Review of nanobody edits against a Caenorhabditis VPS37 C-terminal domain-containing protein

Target sequence: MATQLEAMHMELARMDQELADLEVQLVDAHNDFDEFVGDFIDRGLPIQEGDFPDFLEHVDRIITLKERQNALEDRKAALERRVSDSCLVSPCPRLF

Starting nanobody (VHH) sequence: QVQLQESGGGLVQAGGSLRLSCAASGSLSNVLFMGWYRQAPGKQRELVAAITSRGVTKYANSVKGRFTISRDNAANTVYLQMNSLKPEDTAVYYCNVLRASVSRELEQYWGQGTQVTVSS

Predicted complex (target, then binder):
């Protein structure tokens, strides 16, 4: 009982670290895209079909990271419910 | 499908101001940026200002310090505040939206354009 609850809390802490790492990667991906957009504005040219692969590379990176973040947030919520359900007498404290 | 409607153009004396609006409607998920282009007679269409999905603004050098792009997320509307207008700003101004579909194909949409004329 206590060992299982300890394992769940350790996994929650691991998920929190992974979410923090994903957020850093998302910020970096957005910053890279903003700089890329600035290049097009500085050139003053319309976006052309030859530019689409470079745009899509940025889009794919951002969307993929967001999908991973959303999936991990869902898994974390599910584990939090299991921790709550494991308390027999009173709600378990969620202190870190 | 996205529909764009520009408004706010007109005739103004040099040194004057105008505020352009672009109302967007339709399927607005995954918008990468919204922006303003302009096209003077006999010239190619050029990008003037853009605002990214995070709200970061970018400007062409010819308009920096004079033009301000902004977005009202609740109204799905982008504005271009144009101050200190010069005759060389005379053009048709077009709103532009770039988005990615759920299949990760790029889609570019244009408004009909609004005329801005700056008298010398």
């Amino acid at each position: 009982m206590a060992t299982q609850l300890e394992a769940m809390h350790m996994e929650l802490a691991r998920m929190d670290q992974e979410l923090a790492d994903l957020e850093v990667q998302l910020v970096d991906a957005h910053n890279d895209f903003d700089e890329f957009v600035g290049d097009f504005i500085d050139r003053g040219l319309p976006i052309q079909e030859g530019d689409f692969p470079d745009f899509l590379e940025h889009v794919d990176r951002i969307i993929t990271l967001k999908e991973r973040q959303n999936a991990l947030e869902d898994r974390k919520a599910a584990l939090e419910r299991r921790v709550s359900d494991s308390c027999l007498v009173s709600p378990c404290p969620r202190l870190f | 499908q996205v529909q764009l409607q520009e408004s706010g153009g007109g005739l103004v004396q040099a040194g004057g101001s105008l505020r352009l609006s672009c109302a967007a409607s339709g399927s607005l998920s995954n918008v990468l940026f919204m922006g303003w282009y302009r096209q003077a007679p006999g010239k190619q269409r050029e990008l003037v200002a853009a605002i990214t999905s995070r709200g970061v603004t970018k400007y062409a050098n010819s308009v920096k310090g004079r033009f301000t792009i902004s977005r009202d997320n609740a109204a799905n509307t982008v504005y271009l505040q144009m101050n200190s207008l010069k005759p060389e700003d005379t053009a048709v101004y077009y709103c532009n939206v770039l988005r990615a579909s759920v299949s990760r194909e790029l889609e570019q949409y244009w408004g009909q354009g609004t005329q801005v004329t700056v008298s010398s």

The site was mostly helical. Target H30, N31, F33, D34, V37, G38, I41 and D42 lay in one helical stretch, followed by a loop through G44, P46 and I47. A later helical stretch supplied the hydrophobic F52, F55, L56, V59 and I63, beside the acidic D60 and E67. In the starting model, the binder's CDR2 faced the first stretch, its framework reached I41 and the loop, CDR3 faced the later stretch, and CDR1 sat between them.

Residues are numbered sequentially along each chain, not by an antibody scheme. All structures and outcomes were computed, and none was confirmed by experiment. Each candidate was made from, and compared with, the parent sequence, meaning the best design up to that point.

Candidate 1. With R54->L and K58->N in CDR2, the binder's hold on the target was predicted to loosen. In the parent sequence, binder R54 lay against target H30, hydrogen-bonded to N31 and formed a salt bridge with D34, while binder K58 rested on target D34, G38 and I41. The candidate could not be placed with confidence, so its contacts were unknown. Removing two long, positive side chains beside an aspartate was a plausible cause, but their effects could not be separated.

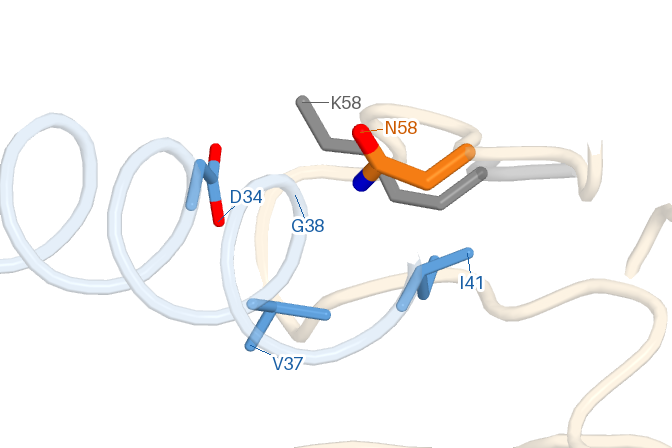
Binder K58->N near target D34, V37, G38 and I41, with the old side chain in gray, the new one in orange and target residues in blue. The close-ups each come from a single predicted structure, whose polar contacts are dashed; the description keeps to bonds found in a majority of the models.

Candidate 2. Predicted binding deteriorated sharply after T52->N in CDR2 and L106->W in CDR3. Binder T52 had touched and hydrogen-bonded to target D34, and binder L106 had nestled against target F52, F55 and L56. No reliable pose emerged. Tryptophan may have been too bulky for a place that fitted leucine, or asparagine a poor substitute for the branched threonine.

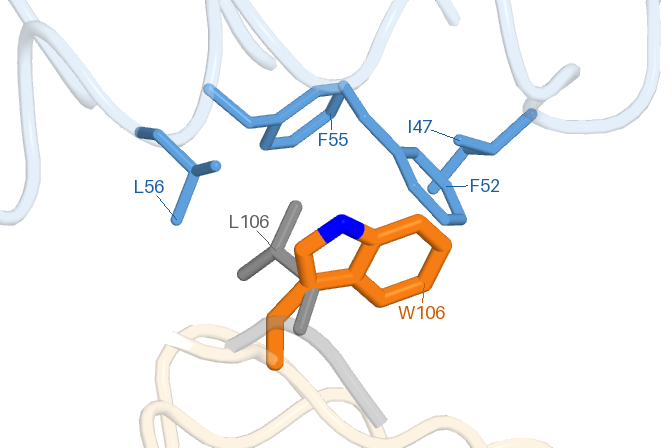
Binder L106->W, laid onto the earlier design's pose, with target I47, F52, F55 and L56.

Candidate 3. R54->E in CDR2 and R104->A in CDR3: modelled binding fell below that of the parent sequence. Each arginine had paired with a target acid, R54 with D34 and R104 with E67, and R104 had also lain along target I63. The new pose was uncertain. Glutamate would be expected to repel D34, and alanine has neither the charge nor the reach of arginine, so either edit could have contributed.

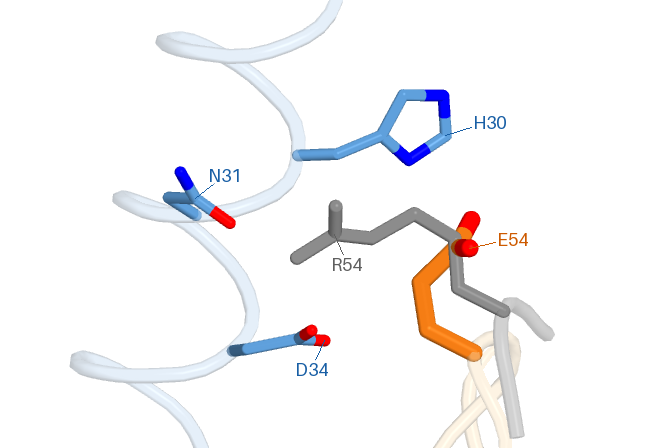
Binder R54->E with target H30, N31 and D34.

Candidate 4. In the variant with R54->N and R104->G, predicted recognition of the target was poorer. The same arginines were replaced, this time without adding a negative charge, and again the model settled on no dependable pose. Repulsion was therefore not needed for a decline. Giving up the salt bridges to target D34 and E67 was an explanation that fitted both candidates.

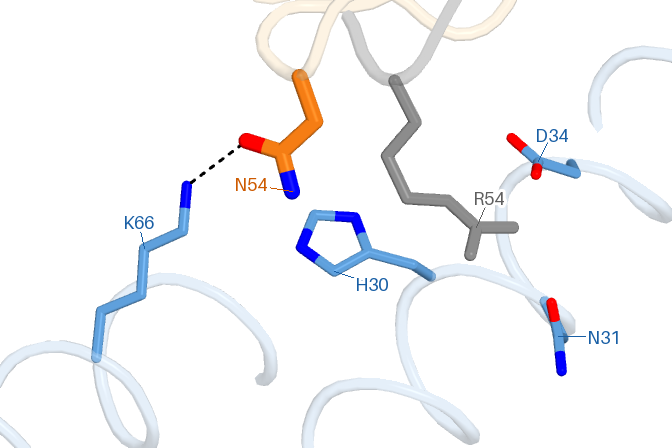
Binder R54->N with target H30, N31, D34 and K66.

Candidate 5. Given K58->R and L106->I, the binder was expected to hold the target about as well as before. Binder R58 stayed on target G38 and I41 but no longer touched D34. Binder I106 met target F52, F55 and L56, just as leucine had. Both edits preserved the character of the side chain, one long and positive, the other aliphatic, which probably explained the tolerance. The starting design remained the parent sequence.

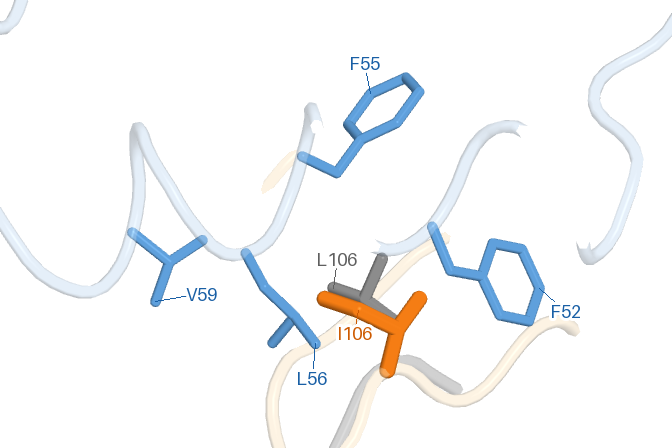
Binder L106->I with target F52, F55, L56 and V59.

Candidate 6. Computed binding improved greatly after L32->Y in CDR1 and L106->I. Binder L32 had touched target F33 and V59, and the tyrosine kept these while extending to F55 and I63. Binder I106 retained the leucine's partners. Elsewhere, binder Y37 gained a hydrogen bond to the backbone of target I47, binder T52 reached target F33, and binder L98 reached target F52. Because L106->I had just appeared in a neutral pair, the likelier source of the gain was the aromatic ring covering more hydrophobic surface. Both edits were carried forward.

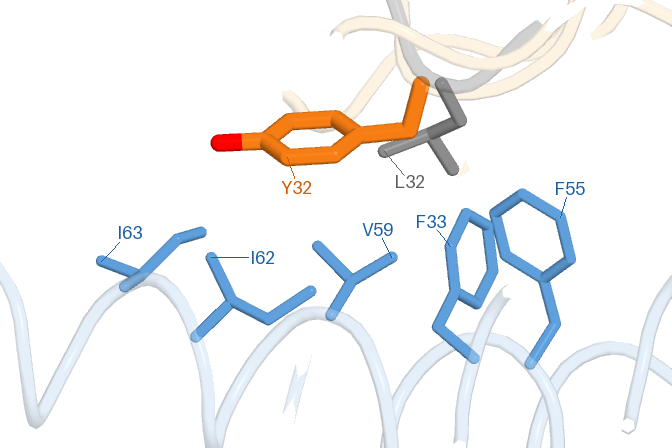
Binder L32->Y with target F33, F55, V59, I62 and I63.

Candidate 7. R54->L with Q108->I in CDR3: predicted binding dropped far below that of the new parent sequence. In that parent's model, binder R54 only rested on target H30, and binder Q108 lay against target F52. The candidate had no trustworthy pose. No salt bridge was at stake in this comparison, and the earlier contacts did not explain so large a loss.

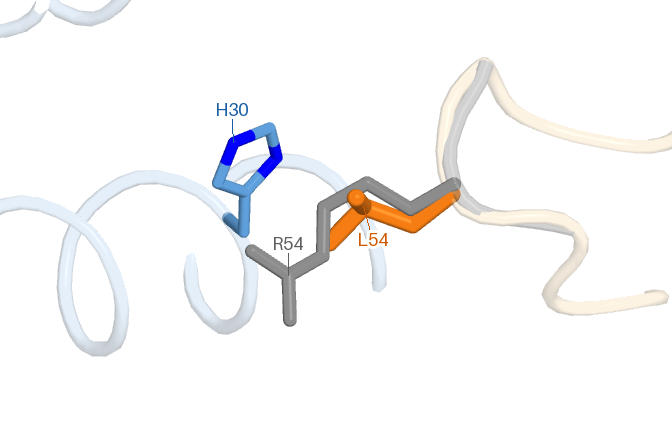
Binder R54->L with target H30.

Candidate 8. In the K58->N and I106->A variant, modelled recognition was weaker. Binder N58 kept target I41 but lost the lysine's contacts with D34 and G38. Binder A106 still touched target F52, F55 and L56, although a methyl group buries much less surface than isoleucine, and binder F33 lost contact with target F55. Both shorter side chains probably left the interface less well filled.

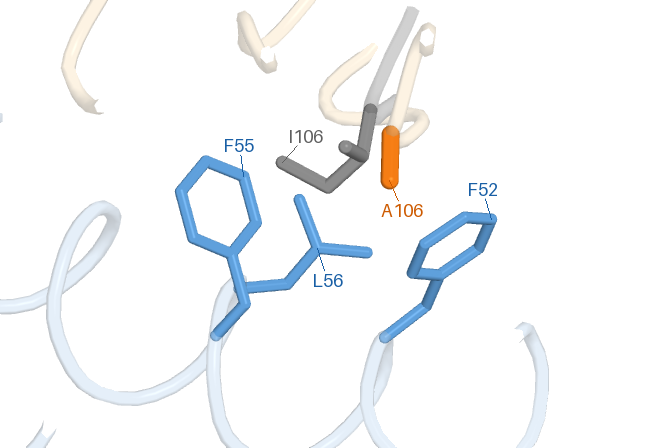
Binder I106->A with target F52, F55 and L56.

Candidate 9. Once F33->S in CDR1 and R54->I were present, the binder's grip was predicted to loosen greatly. Binder F33 had sat among target V37, I47 and F55, and binder R54 against target H30. The model could not position the candidate reliably. A small, polar serine would leave that hydrophobic cluster uncovered, which was a reasonable explanation, though the isoleucine may have shared responsibility.

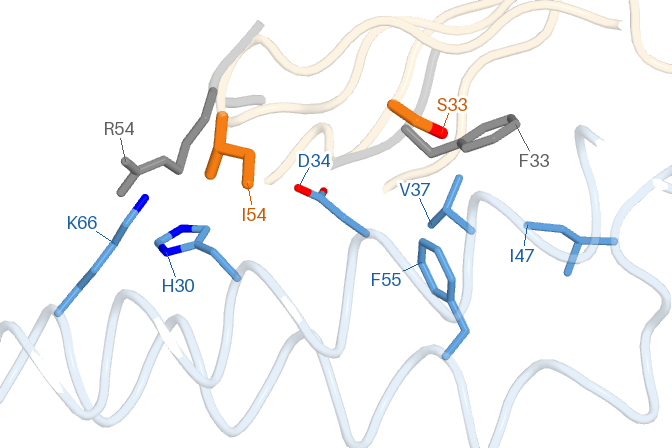
Binder R54->I and F33->S with target H30, D34, V37, I47, F55 and K66.

Candidate 10. Predicted binding remained comparable after A50->I and R54->H, both in CDR2. Binder A50 had only grazed target V37 and I41, whereas isoleucine made firm contact with V37. Binder H54 lay against target H30, as the arginine had. Arginine was thus not indispensable in this setting, perhaps because histidine also offers a flat, polar group, although a gain at one position could have masked a loss at the other. Neither edit was kept.

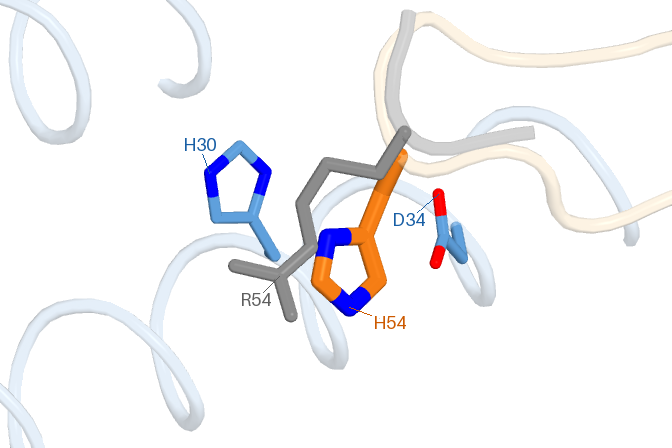
Binder R54->H with target H30 and D34.

Candidate 11. F33->M with R104->S: computed binding declined steeply. Binder M33 kept target V37 but lost I47 and F55. Binder R104 had formed salt bridges with target D60 and E67 and lain along I63, while serine managed only a hydrogen bond to D60. Binder Y32 also lost target F55 and I63, and binder Y37 its hydrogen bond to the target loop. The spread of the losses suggested that the ring, the arginine or both helped to seat their neighbors.

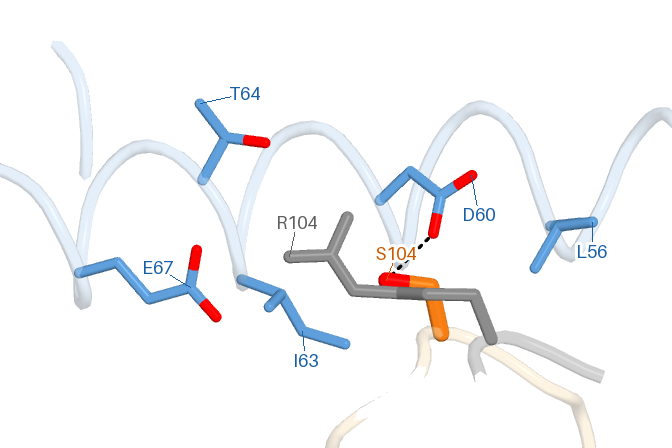
Binder R104->S with target L56, D60, I63, T64 and E67.

Candidate 12. In the variant carrying Y32->L and L98->F in CDR3, predicted recognition was much poorer. Binder L32 fell back to target F33 and V59, giving up F55 and I63. Binder F98 touched target I47, F52 and F55, the same partners as leucine. Binder Y37 lost its hydrogen bond, binder T52 lost target F33, and binder Q108 lost target F52. This largely reversed the contact gains of candidate 6 and supported the case for tyrosine, although crowding by F98 could not be excluded.

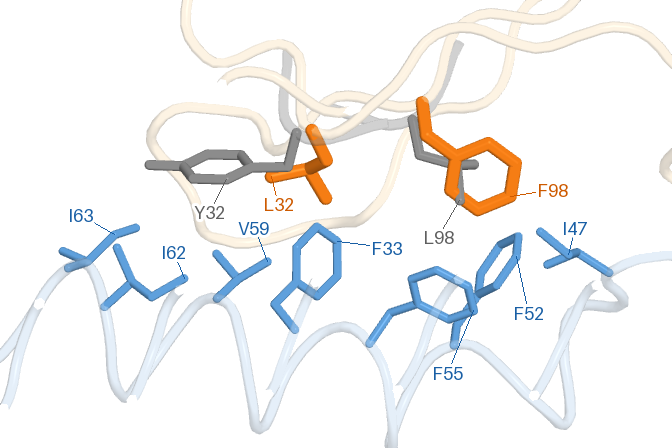
Binder Y32->L and L98->F with target F33, I47, F52, F55, V59, I62 and I63.

Candidate 13. With T52->I and, in CDR3, V102->A, the hold on the target was predicted to tighten. Binder T52 had touched target F33 and hydrogen-bonded to D34. Isoleucine gave up that bond but made close contact with target F33, D34 and V37, and neighboring binder S53 gained a hydrogen bond to target H30. Binder position 102 had no stable contact before or after. Better nonpolar packing at 52 was therefore the more plausible cause, though it was not tested alone. Both edits entered the parent sequence.

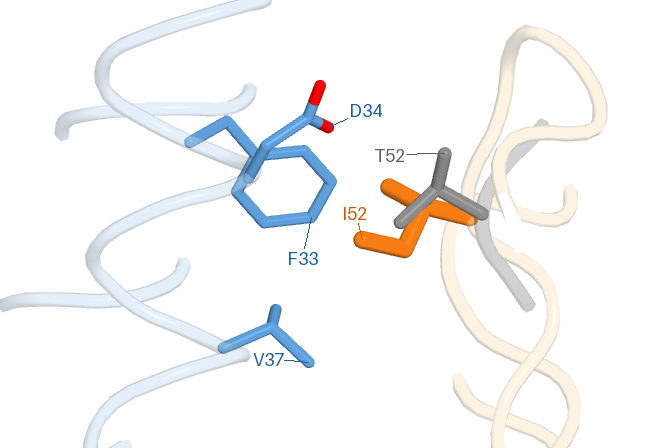
Binder T52->I with target F33, D34 and V37.

Candidate 14. Modelled binding improved after V56->L and Y59->S in CDR2. Binder L56 rested on target D34, as valine had, and binder position 59 only brushed target I41 and D42 with either side chain. The differences lay elsewhere: binder L47 gained target F40 and G44, binder A50 closed on target I41, and binder I52 lost target F33. Contacts at the edited positions did not explain the gain, which may have reflected a small shift in seating. Both edits were carried forward.

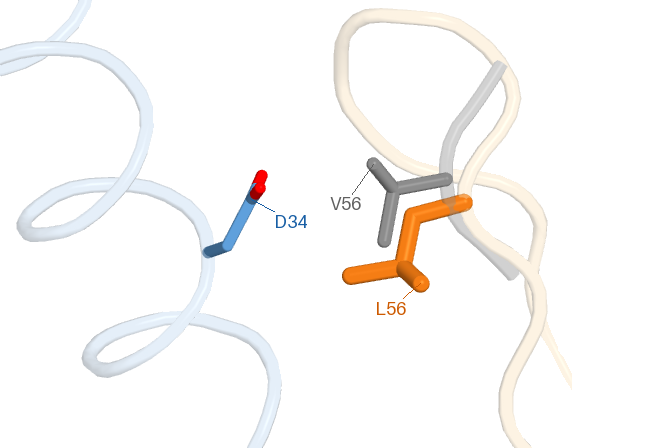
Binder V56->L with target D34.

Candidate 15. F33->Y with R54->P: predicted binding fell a long way. Binder Y33 kept the phenylalanine's partners, target V37, I47 and F55. Binder R54, which in this parent sequence again engaged target H30, N31 and D34, gave way to a proline with no lasting contact. Binder S53 lost its hydrogen bond to target H30 and its contact with target F33, and binder E46 lost target G44, while binder I52 regained target F33. Proline may have distorted CDR2, but burying the tyrosine's hydroxyl could also have been costly.

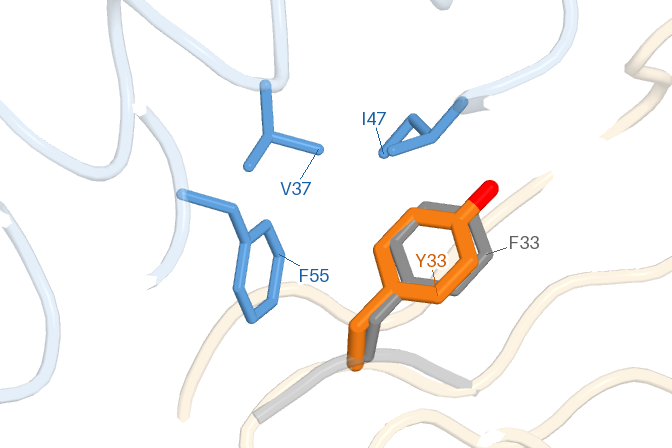
Binder F33->Y with target V37, I47 and F55.

Candidate 16. In the Y32->W and K58->R variant, predicted recognition was essentially intact. Binder W32 kept target F33, F55, V59 and I63 and added I62. Binder R58 matched the lysine, lying on target G38 and I41 and forming a salt bridge with D42. The larger ring appeared to fit without a net benefit, and the parent sequence stood.

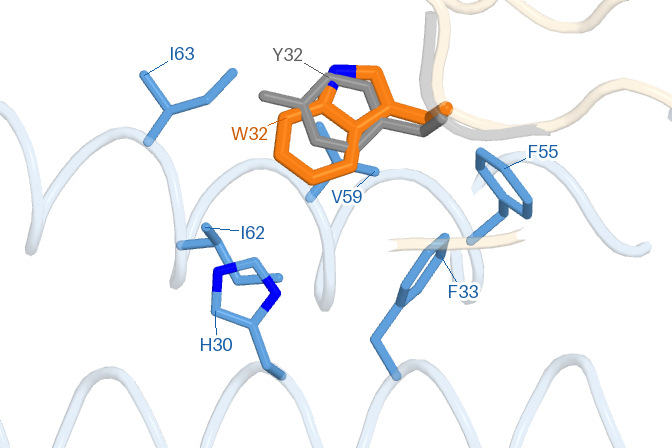
Binder Y32->W with target H30, F33, F55, V59, I62 and I63.

The best design overall was candidate 14, which carried L32->Y, T52->I, V56->L, Y59->S, V102->A and L106->I. It was predicted to bind far better than the starting design, with a confidently modelled interface.

Final sequence: QVQLQESGGGLVQAGGSLRLSCAASGSLSNVYFMGWYRQAPGKQRELVAAIISRGLTKSANSVKGRFTISRDNAANTVYLQMNSLKPEDTAVYYCNVLRASASREIEQYWGQGTQVTVSS

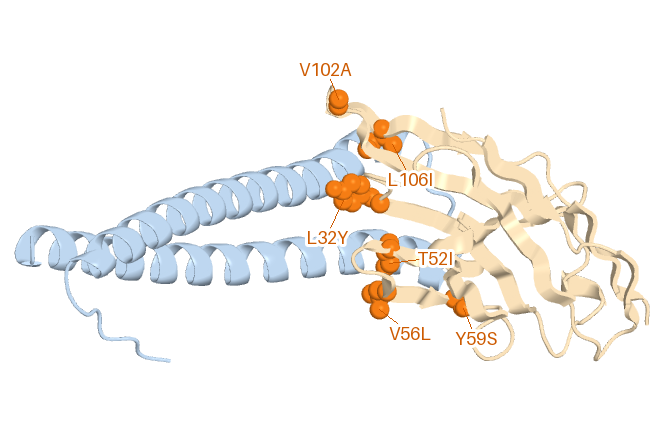
The whole final complex, with the target in pale blue, the binder in pale orange and the side chains that differ from the start as orange spheres.

The predictions favored a well-filled hydrophobic center. On the binder, that meant tyrosine or tryptophan at 32 across target F33, F55, V59 and I63, and phenylalanine at 33 against target V37, I47 and F55. It also meant mid-sized aliphatic side chains: leucine at 98 and leucine or isoleucine at 106 over target F52 and F55, and isoleucine at 52 beside target V37. Binder framework residues Y37, L47 and N61 added hydrogen bonds to the target backbone at I47, G44 and D42, respectively.

Around that center, the predictions favored long, positive side chains facing the target's acids: arginine at binder 104 for D60 and E67, lysine or arginine at 58 for D42, and arginine at 54 for D34, where histidine was the only replacement seen in a candidate that held level. They argued against shortening binder 58 or 104, replacing F33, returning to leucine at 32, placing alanine or tryptophan at 106, and placing aliphatic residues, asparagine, glutamate or proline at 54. Every edit was tested in a pair, so each preference remained an inference.